# Minibinder trials against an Aquificae DUF2283 domain-containing protein

Target sequence: MRIRYVPETDTLLIDFKDEPVADSEFIEELGVVIDYNKRGEVVGLEILDWKEFQKEGKELNIALPSGIS

Starting binder: MSEEVRRKAREDEGLSFEERLRRIYEELDKLRKNFSEKAARDLIEYIIYVLRGSEKMARLLYLLLRIAIQSEEGKKDFVEILRFIVRKYAERQ

In silico complex, binder last:
């Protein structure tokens, strides 16, 4: 498993397996691409806008979703 | 959010940020040695609490957990990815 950061595109790459990518799924609300091999197994993640993931959450997250309580 | 995480957060009152980071690294080491999905979820929530992580980061960590539980190799990779993420957050503090 390898973790790489590409500053030019602000993208964090996680390579779980050194296998060809046969298909991909884009999770738009997260900005994450899931890469699959031919068997449907996850071989990689591409985390777009990595700096956005590192931003501090708002103070309101401290209350946690009221629907949980 | 589990009650265990809330209890740990209350027990952490007065700890410095660096001490809380050390606690996270200790829990990652425990998880690496004896993985459990519950412990992984509890640790994700604690990490988000300590680092003031966004909902987006929380969802990423849960996605990583979902991938991880499919194999023993995936569980080890999960721990190493979390260690990397925590280190990067700490570098921005």
């Amino acid at each position: 498993m390898r973790i790489r950061y590409v500053p030019e595109t602000d993208t964090l790459l996680i390579d779980f397996k050194d296998e060809p990518v046969a298909d991909s799924e884009f999770i738009e609300e997260l900005g994450v691409v899931i890469d699959y091999n031919k068997r449907g197994e996850v071989v990689g993640l591409e985390i777009l806008d990595w700096k956005e993931f590192q931003k501090e959450g708002k103070e309101l997250n401290i209350a946690l979703p009221s629907g949980i309580s | 959010m589990s009650e265990e995480v809330r209890r740990k957060a209350r027990e952490d009152e007065g700890l410095s940020f660096e001490e809380r980071l050390r606690r996270i690294y200790e829990e990652l080491d425990k998880l690496r040695k004896n993985f459990s999905e519950k412990a992984a979820r509890d640790l994700i929530e604690y990490i988000i609490y300590v680092l003031r992580g966004s909902e987006k980061m929380a969802r990423l960590l849960y996605l990583l957990l979902r991938i991880a539980i499919q194999s023993e190799e995936g569980k080890k990779d999960f721990v190493e990815i979390l260690r990397f993420i925590v280190r990067k957050y700490a570098e921005r503090q």

All structures and effects on binding here were computed from models of the interface, and none was measured.

## Trial 1: Leu60→Tyr and Glu80→Gln

The Leu60→Tyr, Glu80→Gln variant was predicted to bind far less strongly than the starting binder, the first baseline. No reliable pose emerged. Binder Leu60, in helix 4, had rested against target Ile47 and Phe53, while Glu80, in helix 5, only grazed target Met1. A bulky, polar-tipped tyrosine may have fitted that hydrophobic site poorly, though the changes were not separated.

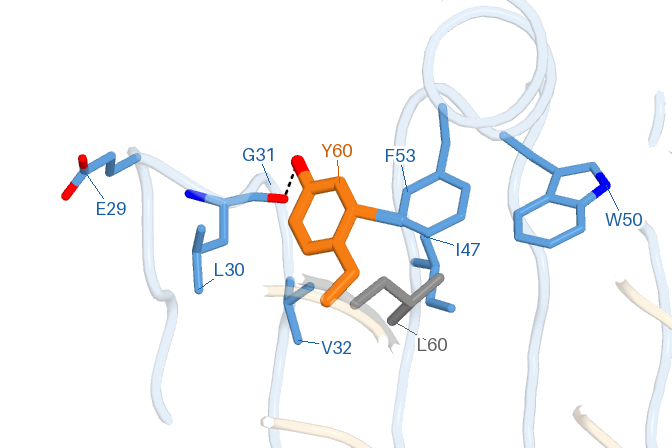
Leu60→Tyr near target Ile47, Trp50 and Phe53, with the old side chain gray, the new one orange and target residues blue. Each close-up shows one of several predicted models, with close polar atoms joined by dashes; only those that persist from model to model count as bonds in the text.

## Trial 2: Lys56→Arg and Ile67→Val

With Lys56→Arg and Ile67→Val, both in helix 4, predicted binding went down. Arg56 kept lysine's packing on target Leu30 and Phe53 and added hydrogen bonds to the backbone of target Leu30 and Leu48. The shorter Val67 still met target Phe16 and Val42 but lost Leu45. Elsewhere, binder Arg92 gained a backbone hydrogen bond with target Lys58, and binder Ile85 left target Trp50. Lost hydrophobic packing may have outweighed the new polar bonds.

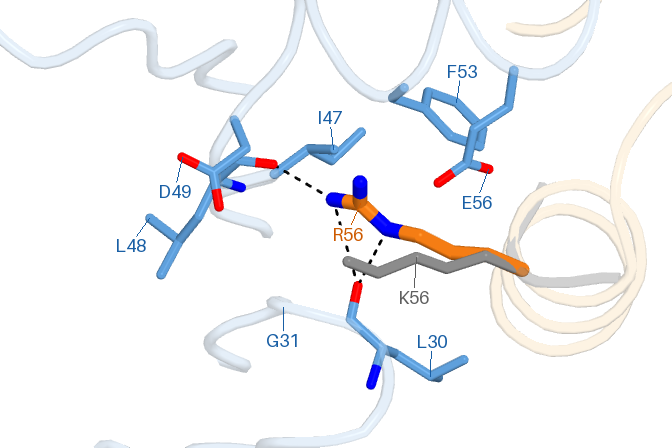
Lys56→Arg near target Leu30, Leu48 and Phe53, with the old binder laid onto the new pose.

## Trial 3: Met57→Val and Ile67→Trp

The computed verdict on Met57→Val with Ile67→Trp was much poorer binding. The model could not settle on a complex. In helix 4, binder Met57 had lain against target Trp50 and Phe53, and Ile67 against target Phe16, Val42 and Leu45. Valine may have been too short for the first site, or tryptophan too large for the second.

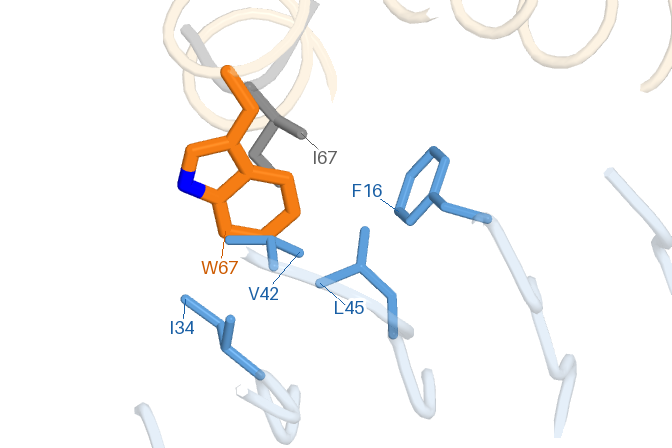
Ile67→Trp near target Phe16, Val42 and Leu45, with the variant laid onto the earlier pose.

## Trial 4: Ser54→Tyr and Arg92→Tyr

Incorporating Ser54→Tyr and Arg92→Tyr reduced predicted affinity. The binder's loop serine had hardly touched the target, whereas Tyr54 packed on target Glu56, Gly57 and Leu60. Tyr92, in helix 5, kept the contact with target Gln54 and added Lys58. However, binder Asp77 lost target Phe16 and binder Ile85 lost target Trp50, suggesting that the rings gained peripheral contact at the expense of helix 5's seating.

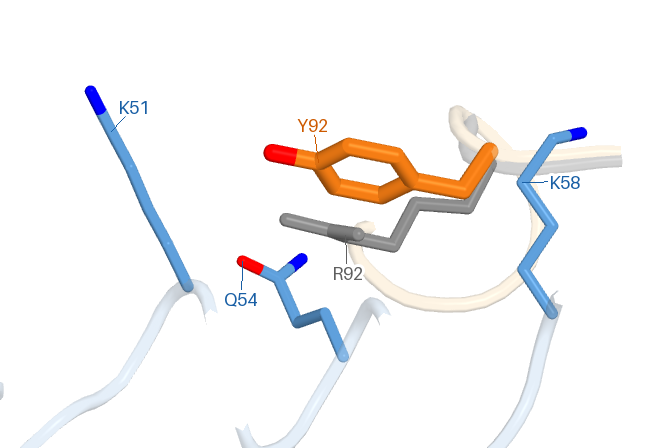
Arg92→Tyr near target Gln54 and Lys58, with the old binder laid onto the new pose.

## Trial 5: Glu80→Ala

The Glu80→Ala variant appeared in the model to bind less strongly than the baseline. Both side chains merely brushed target Met1, so the local contacts did not explain the decline. Binder Ile85 again came away from target Trp50, hinting at an indirect effect along helix 5.

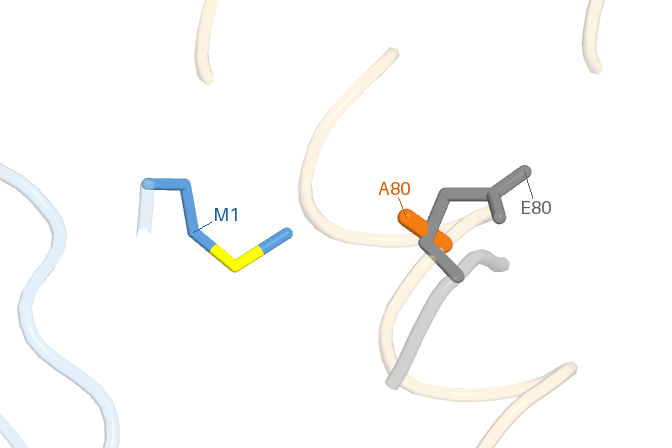
Glu80→Ala beside target Met1.

## Trial 6: Tyr89→Arg

With Tyr89→Arg in helix 5, predicted binding went up, and this variant became the baseline. Tyrosine had packed on target Gln54 and hydrogen-bonded to the backbone of target Phe53. Arginine kept the packing but bonded to the backbone of Gln54 instead. Its flexible chain may have fitted the end of this target helix more comfortably than a rigid ring.

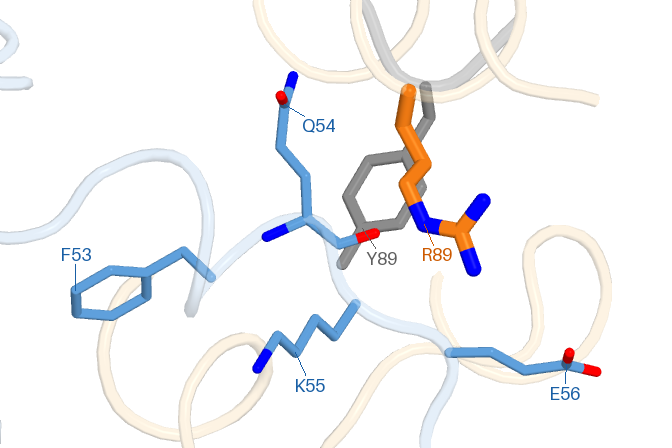
Tyr89→Arg beside target Phe53 and Gln54.

## Trial 7: Leu64→Asp and Asp77→Glu

For Leu64→Asp with Asp77→Glu, the prediction was far poorer binding. No dependable pose was found. Binder Leu64, in helix 4, had packed on target Leu45, and Asp77, in helix 5, on target Met1 and Phe16. Placing a charge against a hydrophobic strand was the likelier problem, but the longer acid at position 77 could also have contributed.

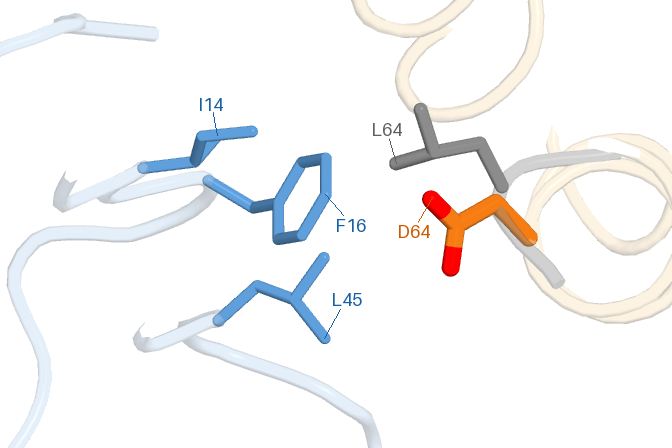
Leu64→Asp near target Ile14, Phe16 and Leu45, with the variant laid onto the earlier pose.

## Trial 8: Ala58→Arg

Introducing Ala58→Arg left predicted affinity essentially unaltered, and the baseline stood. Although this position lay in helix 4 between two interface residues, neither alanine nor arginine made lasting contact with the target, which probably explained its tolerance of a long, charged side chain.

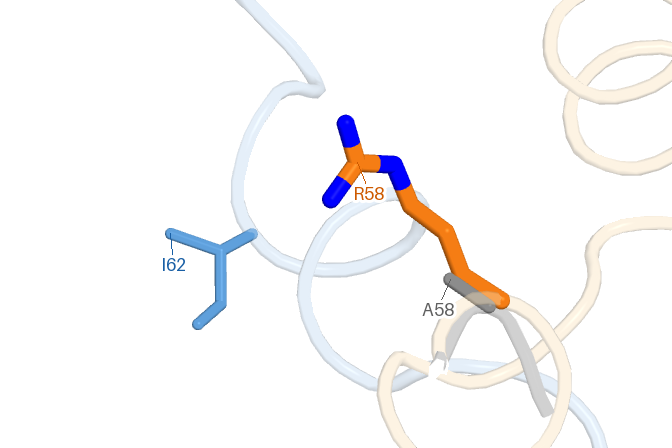
Ala58→Arg with target Ile62.

## Trial 9: Ala9→Val

The Ala9→Val variant was predicted to bind about as strongly as the baseline and was not kept. This helix 1 position had no stable target contact with either residue. Binder Met57 lost its packing on target Trp50, apparently at little cost.

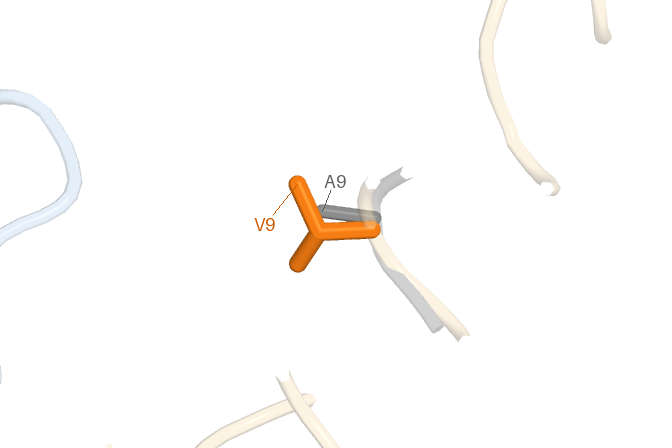
Ala9→Val, with no target residue close enough to be drawn.

## Trial 10: Leu63→Ile

When Leu63→Ile was made in helix 4, modelled binding fell. Leucine had packed on target Ile27 and Ile34, both in strands, whereas isoleucine only skimmed those two and Leu30. Binder Met57 also lost target Trp50. The isomers are similarly hydrophobic, so shape probably mattered: isoleucine branches nearer the backbone and places less bulk at its tip.

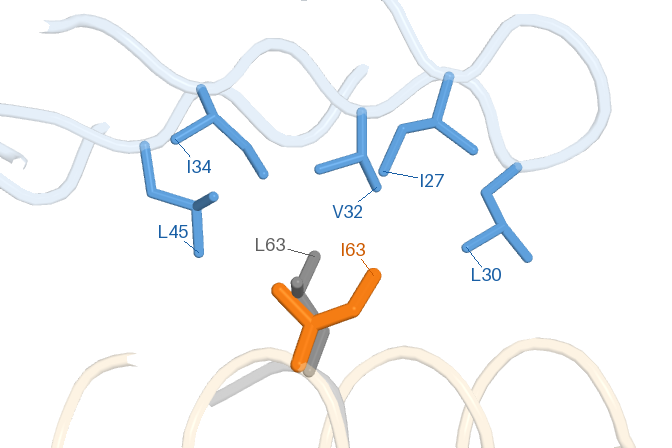
Leu63→Ile near target Ile27, Leu30 and Ile34.

## Trial 11: Gly53→Ala

The computed result for Gly53→Ala was much poorer binding. Either residue in this binder loop only grazed target Gly57, but the pose shifted. Binder Arg52 lost its packing and salt bridge with target Glu56 and its backbone-to-backbone hydrogen bond with Gly57. New contacts, from binder Ser54 to target Glu56 and binder Val50 to target Leu60, evidently did not compensate. Alanine allows fewer backbone conformations than glycine and may have redirected the loop.

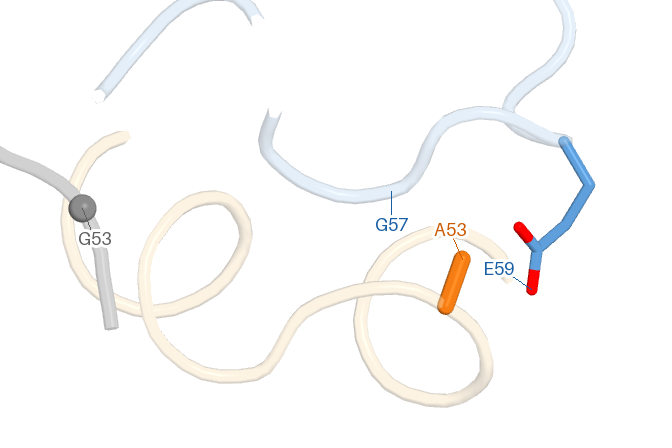
Gly53→Ala near target Gly57 and Glu59, with the old binder laid onto the new pose.

## Trial 12: Ser2→Tyr and Arg92→Asn

Incorporating Ser2→Tyr and Arg92→Asn did not appreciably alter predicted affinity, so neither was retained. Position 2, in the binder's opening loop, made no consistent target contact before or after. The shorter Asn92 barely reached target Gln54, where arginine had packed, and binder Met57 lost target Trp50. Arginine thus seemed dispensable at position 92.

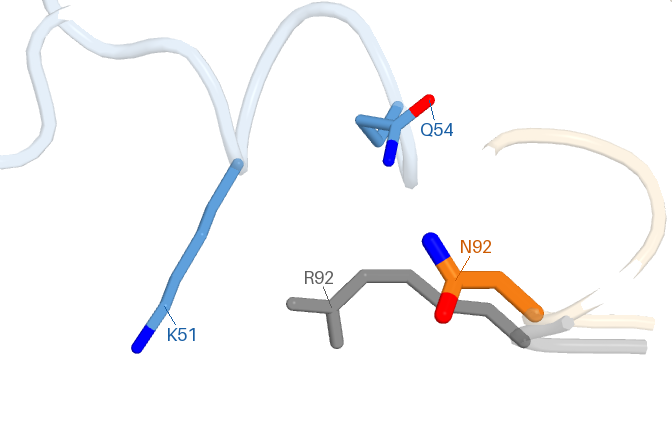
Arg92→Asn near target Lys51 and Gln54.

## Trial 13: Gly53→Ala and Arg92→Leu

The Gly53→Ala, Arg92→Leu variant was predicted to bind more strongly than the baseline and replaced it, carrying Arg89 forward. Ala53 still just brushed target Gly57, Leu92 packed on target Gln54 as arginine had, and binder Leu64 loosened from target Leu45. This time binder Arg52 kept its hold on the target loop.

Since Ala53 alone had fared so badly, its effect evidently depended on position 92. Leucine may have suited the hydrocarbon part of Gln54, but it was never tried alone, and the contacts did not explain the reversal.

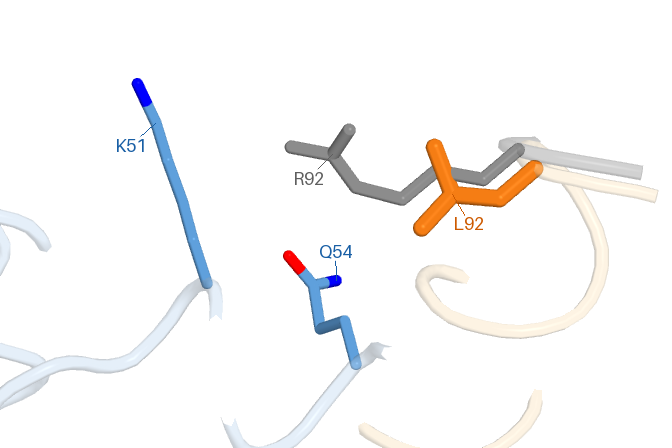
Arg92→Leu near target Lys51 and Gln54.

## Trial 14: Arg89→Leu

With Arg89→Leu, predicted binding stayed put, and Arg89 was retained. Leucine kept the packing on target Gln54 but could not make arginine's hydrogen bond to its backbone. Meanwhile binder Ser54 gained a hydrogen bond to the backbone of target Phe53. Either that compensated, or packing mattered more than the bond at position 89.

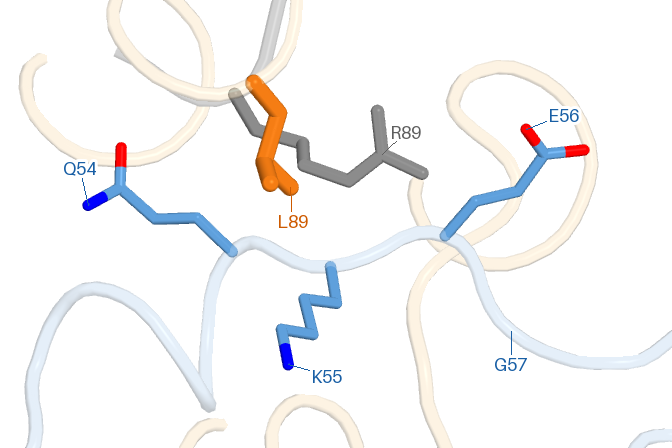
Arg89→Leu near target Gln54, Lys55 and Glu56.

## Trial 15: Arg59→Asn

The modelled outcome of Arg59→Asn was poorer binding. From helix 4, arginine had formed a salt bridge with target Glu29 while packing on Leu30. The short, neutral asparagine kept only the packing, which pointed to the charge pair as a useful part of the interface.

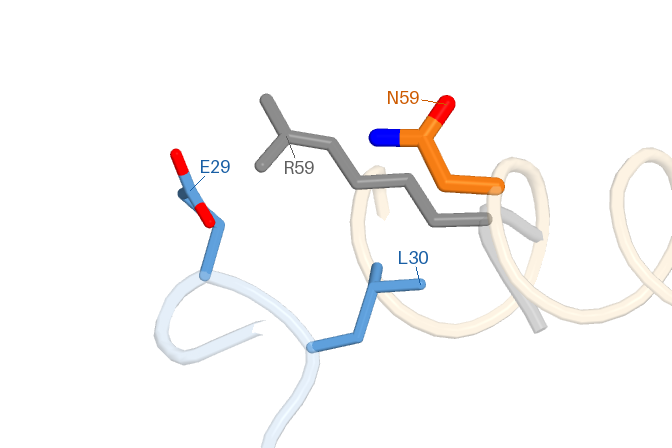
Arg59→Asn beside target Glu29 and Leu30.

## Trial 16: Phe84→Leu and Leu92→Ile

Introducing Phe84→Leu and Leu92→Ile, both in helix 5, sharply reduced predicted affinity. The complex could no longer be modelled with confidence. Binder Phe84 had covered target strand residues Ile3 and Leu12, and Leu92 had met target Gln54. Losing the broad ring seemed the likelier cause, although isoleucine's different branching could not be excluded.

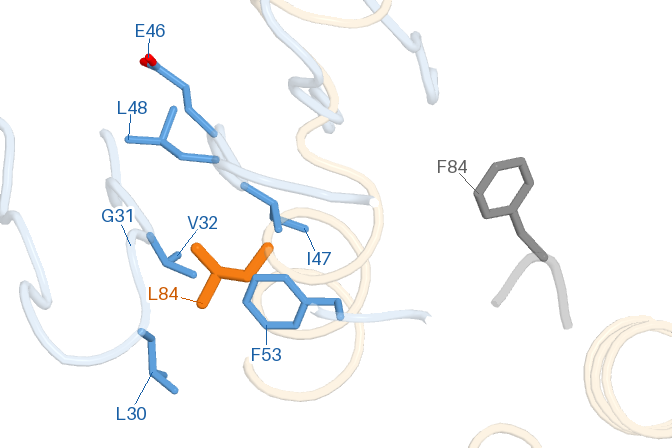
Phe84→Leu with target Leu30, Ile47 and Phe53, the variant laid onto the earlier pose.

## Trial 17: Leu63→Val and Leu64→Glu

The Leu63→Val, Leu64→Glu variant was expected to bind less strongly than the baseline. Val63 gave up leucine's packing on target Ile34 and only skimmed that patch, much as isoleucine had. Binder Leu64 had lightly touched target Ile14 and Leu45, and Glu64 lightly touched target Phe16 and Leu45. Shorter reach, a charge in hydrophobic surroundings, or both may have been responsible.

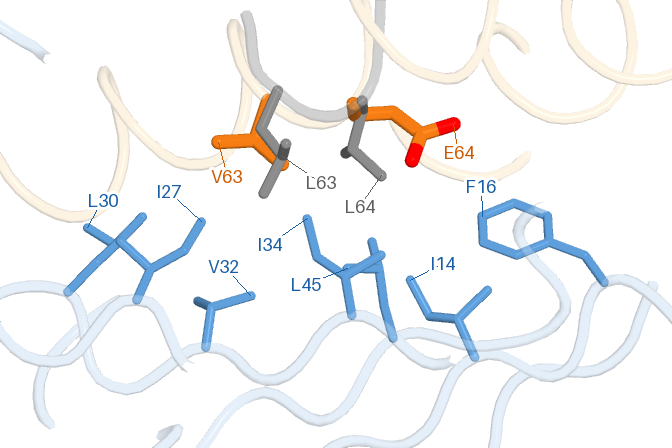
Leu63→Val and Leu64→Glu near target Phe16, Ile27, Ile34 and Leu45.

## Trial 18: Phe84→Pro and Arg89→Glu

With Phe84→Pro and Arg89→Glu, predicted binding dropped steeply. No credible pose remained. Proline removed the ring that had lain on target Ile3 and Leu12 and may have distorted helix 5. Glutamate could not donate arginine's hydrogen bond to the backbone of target Gln54, and it reversed the charge. Either change could have done the damage.

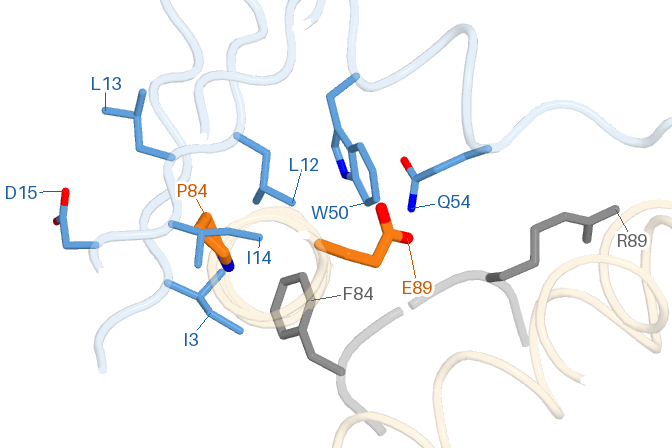
Arg89→Glu and Phe84→Pro near target Ile3, Leu12 and Gln54, with the variant laid onto the earlier pose.

## Trial 19: Arg52→Phe and Leu64→Phe

The computed verdict on Arg52→Phe with Leu64→Phe was far poorer binding. In the binder loop, Phe52 kept the backbone hydrogen bond with target Gly57 but lost arginine's salt bridge and packing with Glu56. Phe64 packed on target Ile14, Leu45 and Ile47, more fully than leucine had. Yet the pose shifted, and binder Arg89 lost its hold on target Gln54. The missing charge pair or the added bulk may have unseated the binder.

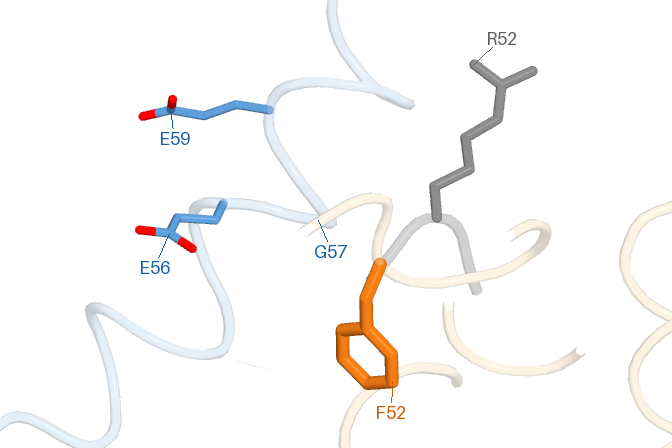
Arg52→Phe near target Glu56, Gly57 and Glu59.

## The final design

The best design came from trial 13 and carried Gly53→Ala, Tyr89→Arg and Arg92→Leu. It had a confidently modelled interface and was predicted to bind far better than the starting binder.

Final sequence: MSEEVRRKAREDEGLSFEERLRRIYEELDKLRKNFSEKAARDLIEYIIYVLRASEKMARLLYLLLRIAIQSEEGKKDFVEILRFIVRKRAELQ

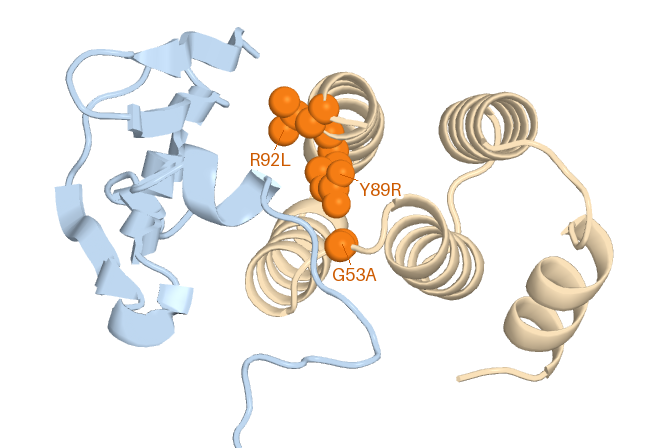
The final complex, with the target pale blue, the binder pale orange and the changed side chains as orange spheres.

## What this target wants from a binder

The predictions favored a closely fitted hydrophobic face on binder helices 4 and 5. Helix 4 placed Met57 on target Trp50 and Phe53, Leu60 on Ile47 and Phe53, Leu63 on Ile34, and Ile67 on Phe16, Val42 and Leu45. Helix 5 placed Ile81 on target Met1, Ile14 and Phe16, Phe84 on Ile3 and Leu12, and Ile85 on Trp50. Binder Lys56 added packing on target Leu30 and Phe53, and Asp77 on Met1 and Phe16.

Around that face, the models favored positive charges at binder positions 59 and 52, paired with target Glu29 and Glu56, and a loop that preserved the backbone bond to target Gly57. Against target Gln54, they preferred arginine to tyrosine at binder position 89, with leucine doing about as well as arginine in a later baseline. Ala53 was favored only together with Leu92.

The predictions argued against early-branching side chains at binder position 63 and against trimming Glu80 to alanine. They also disfavored variants with larger rings at 60, 64 or 67, acids at 64, or no ring at 84, although those changes all came in pairs. Changes without steady target contact offered no predicted gain, and extra contacts did not help when established ones were lost.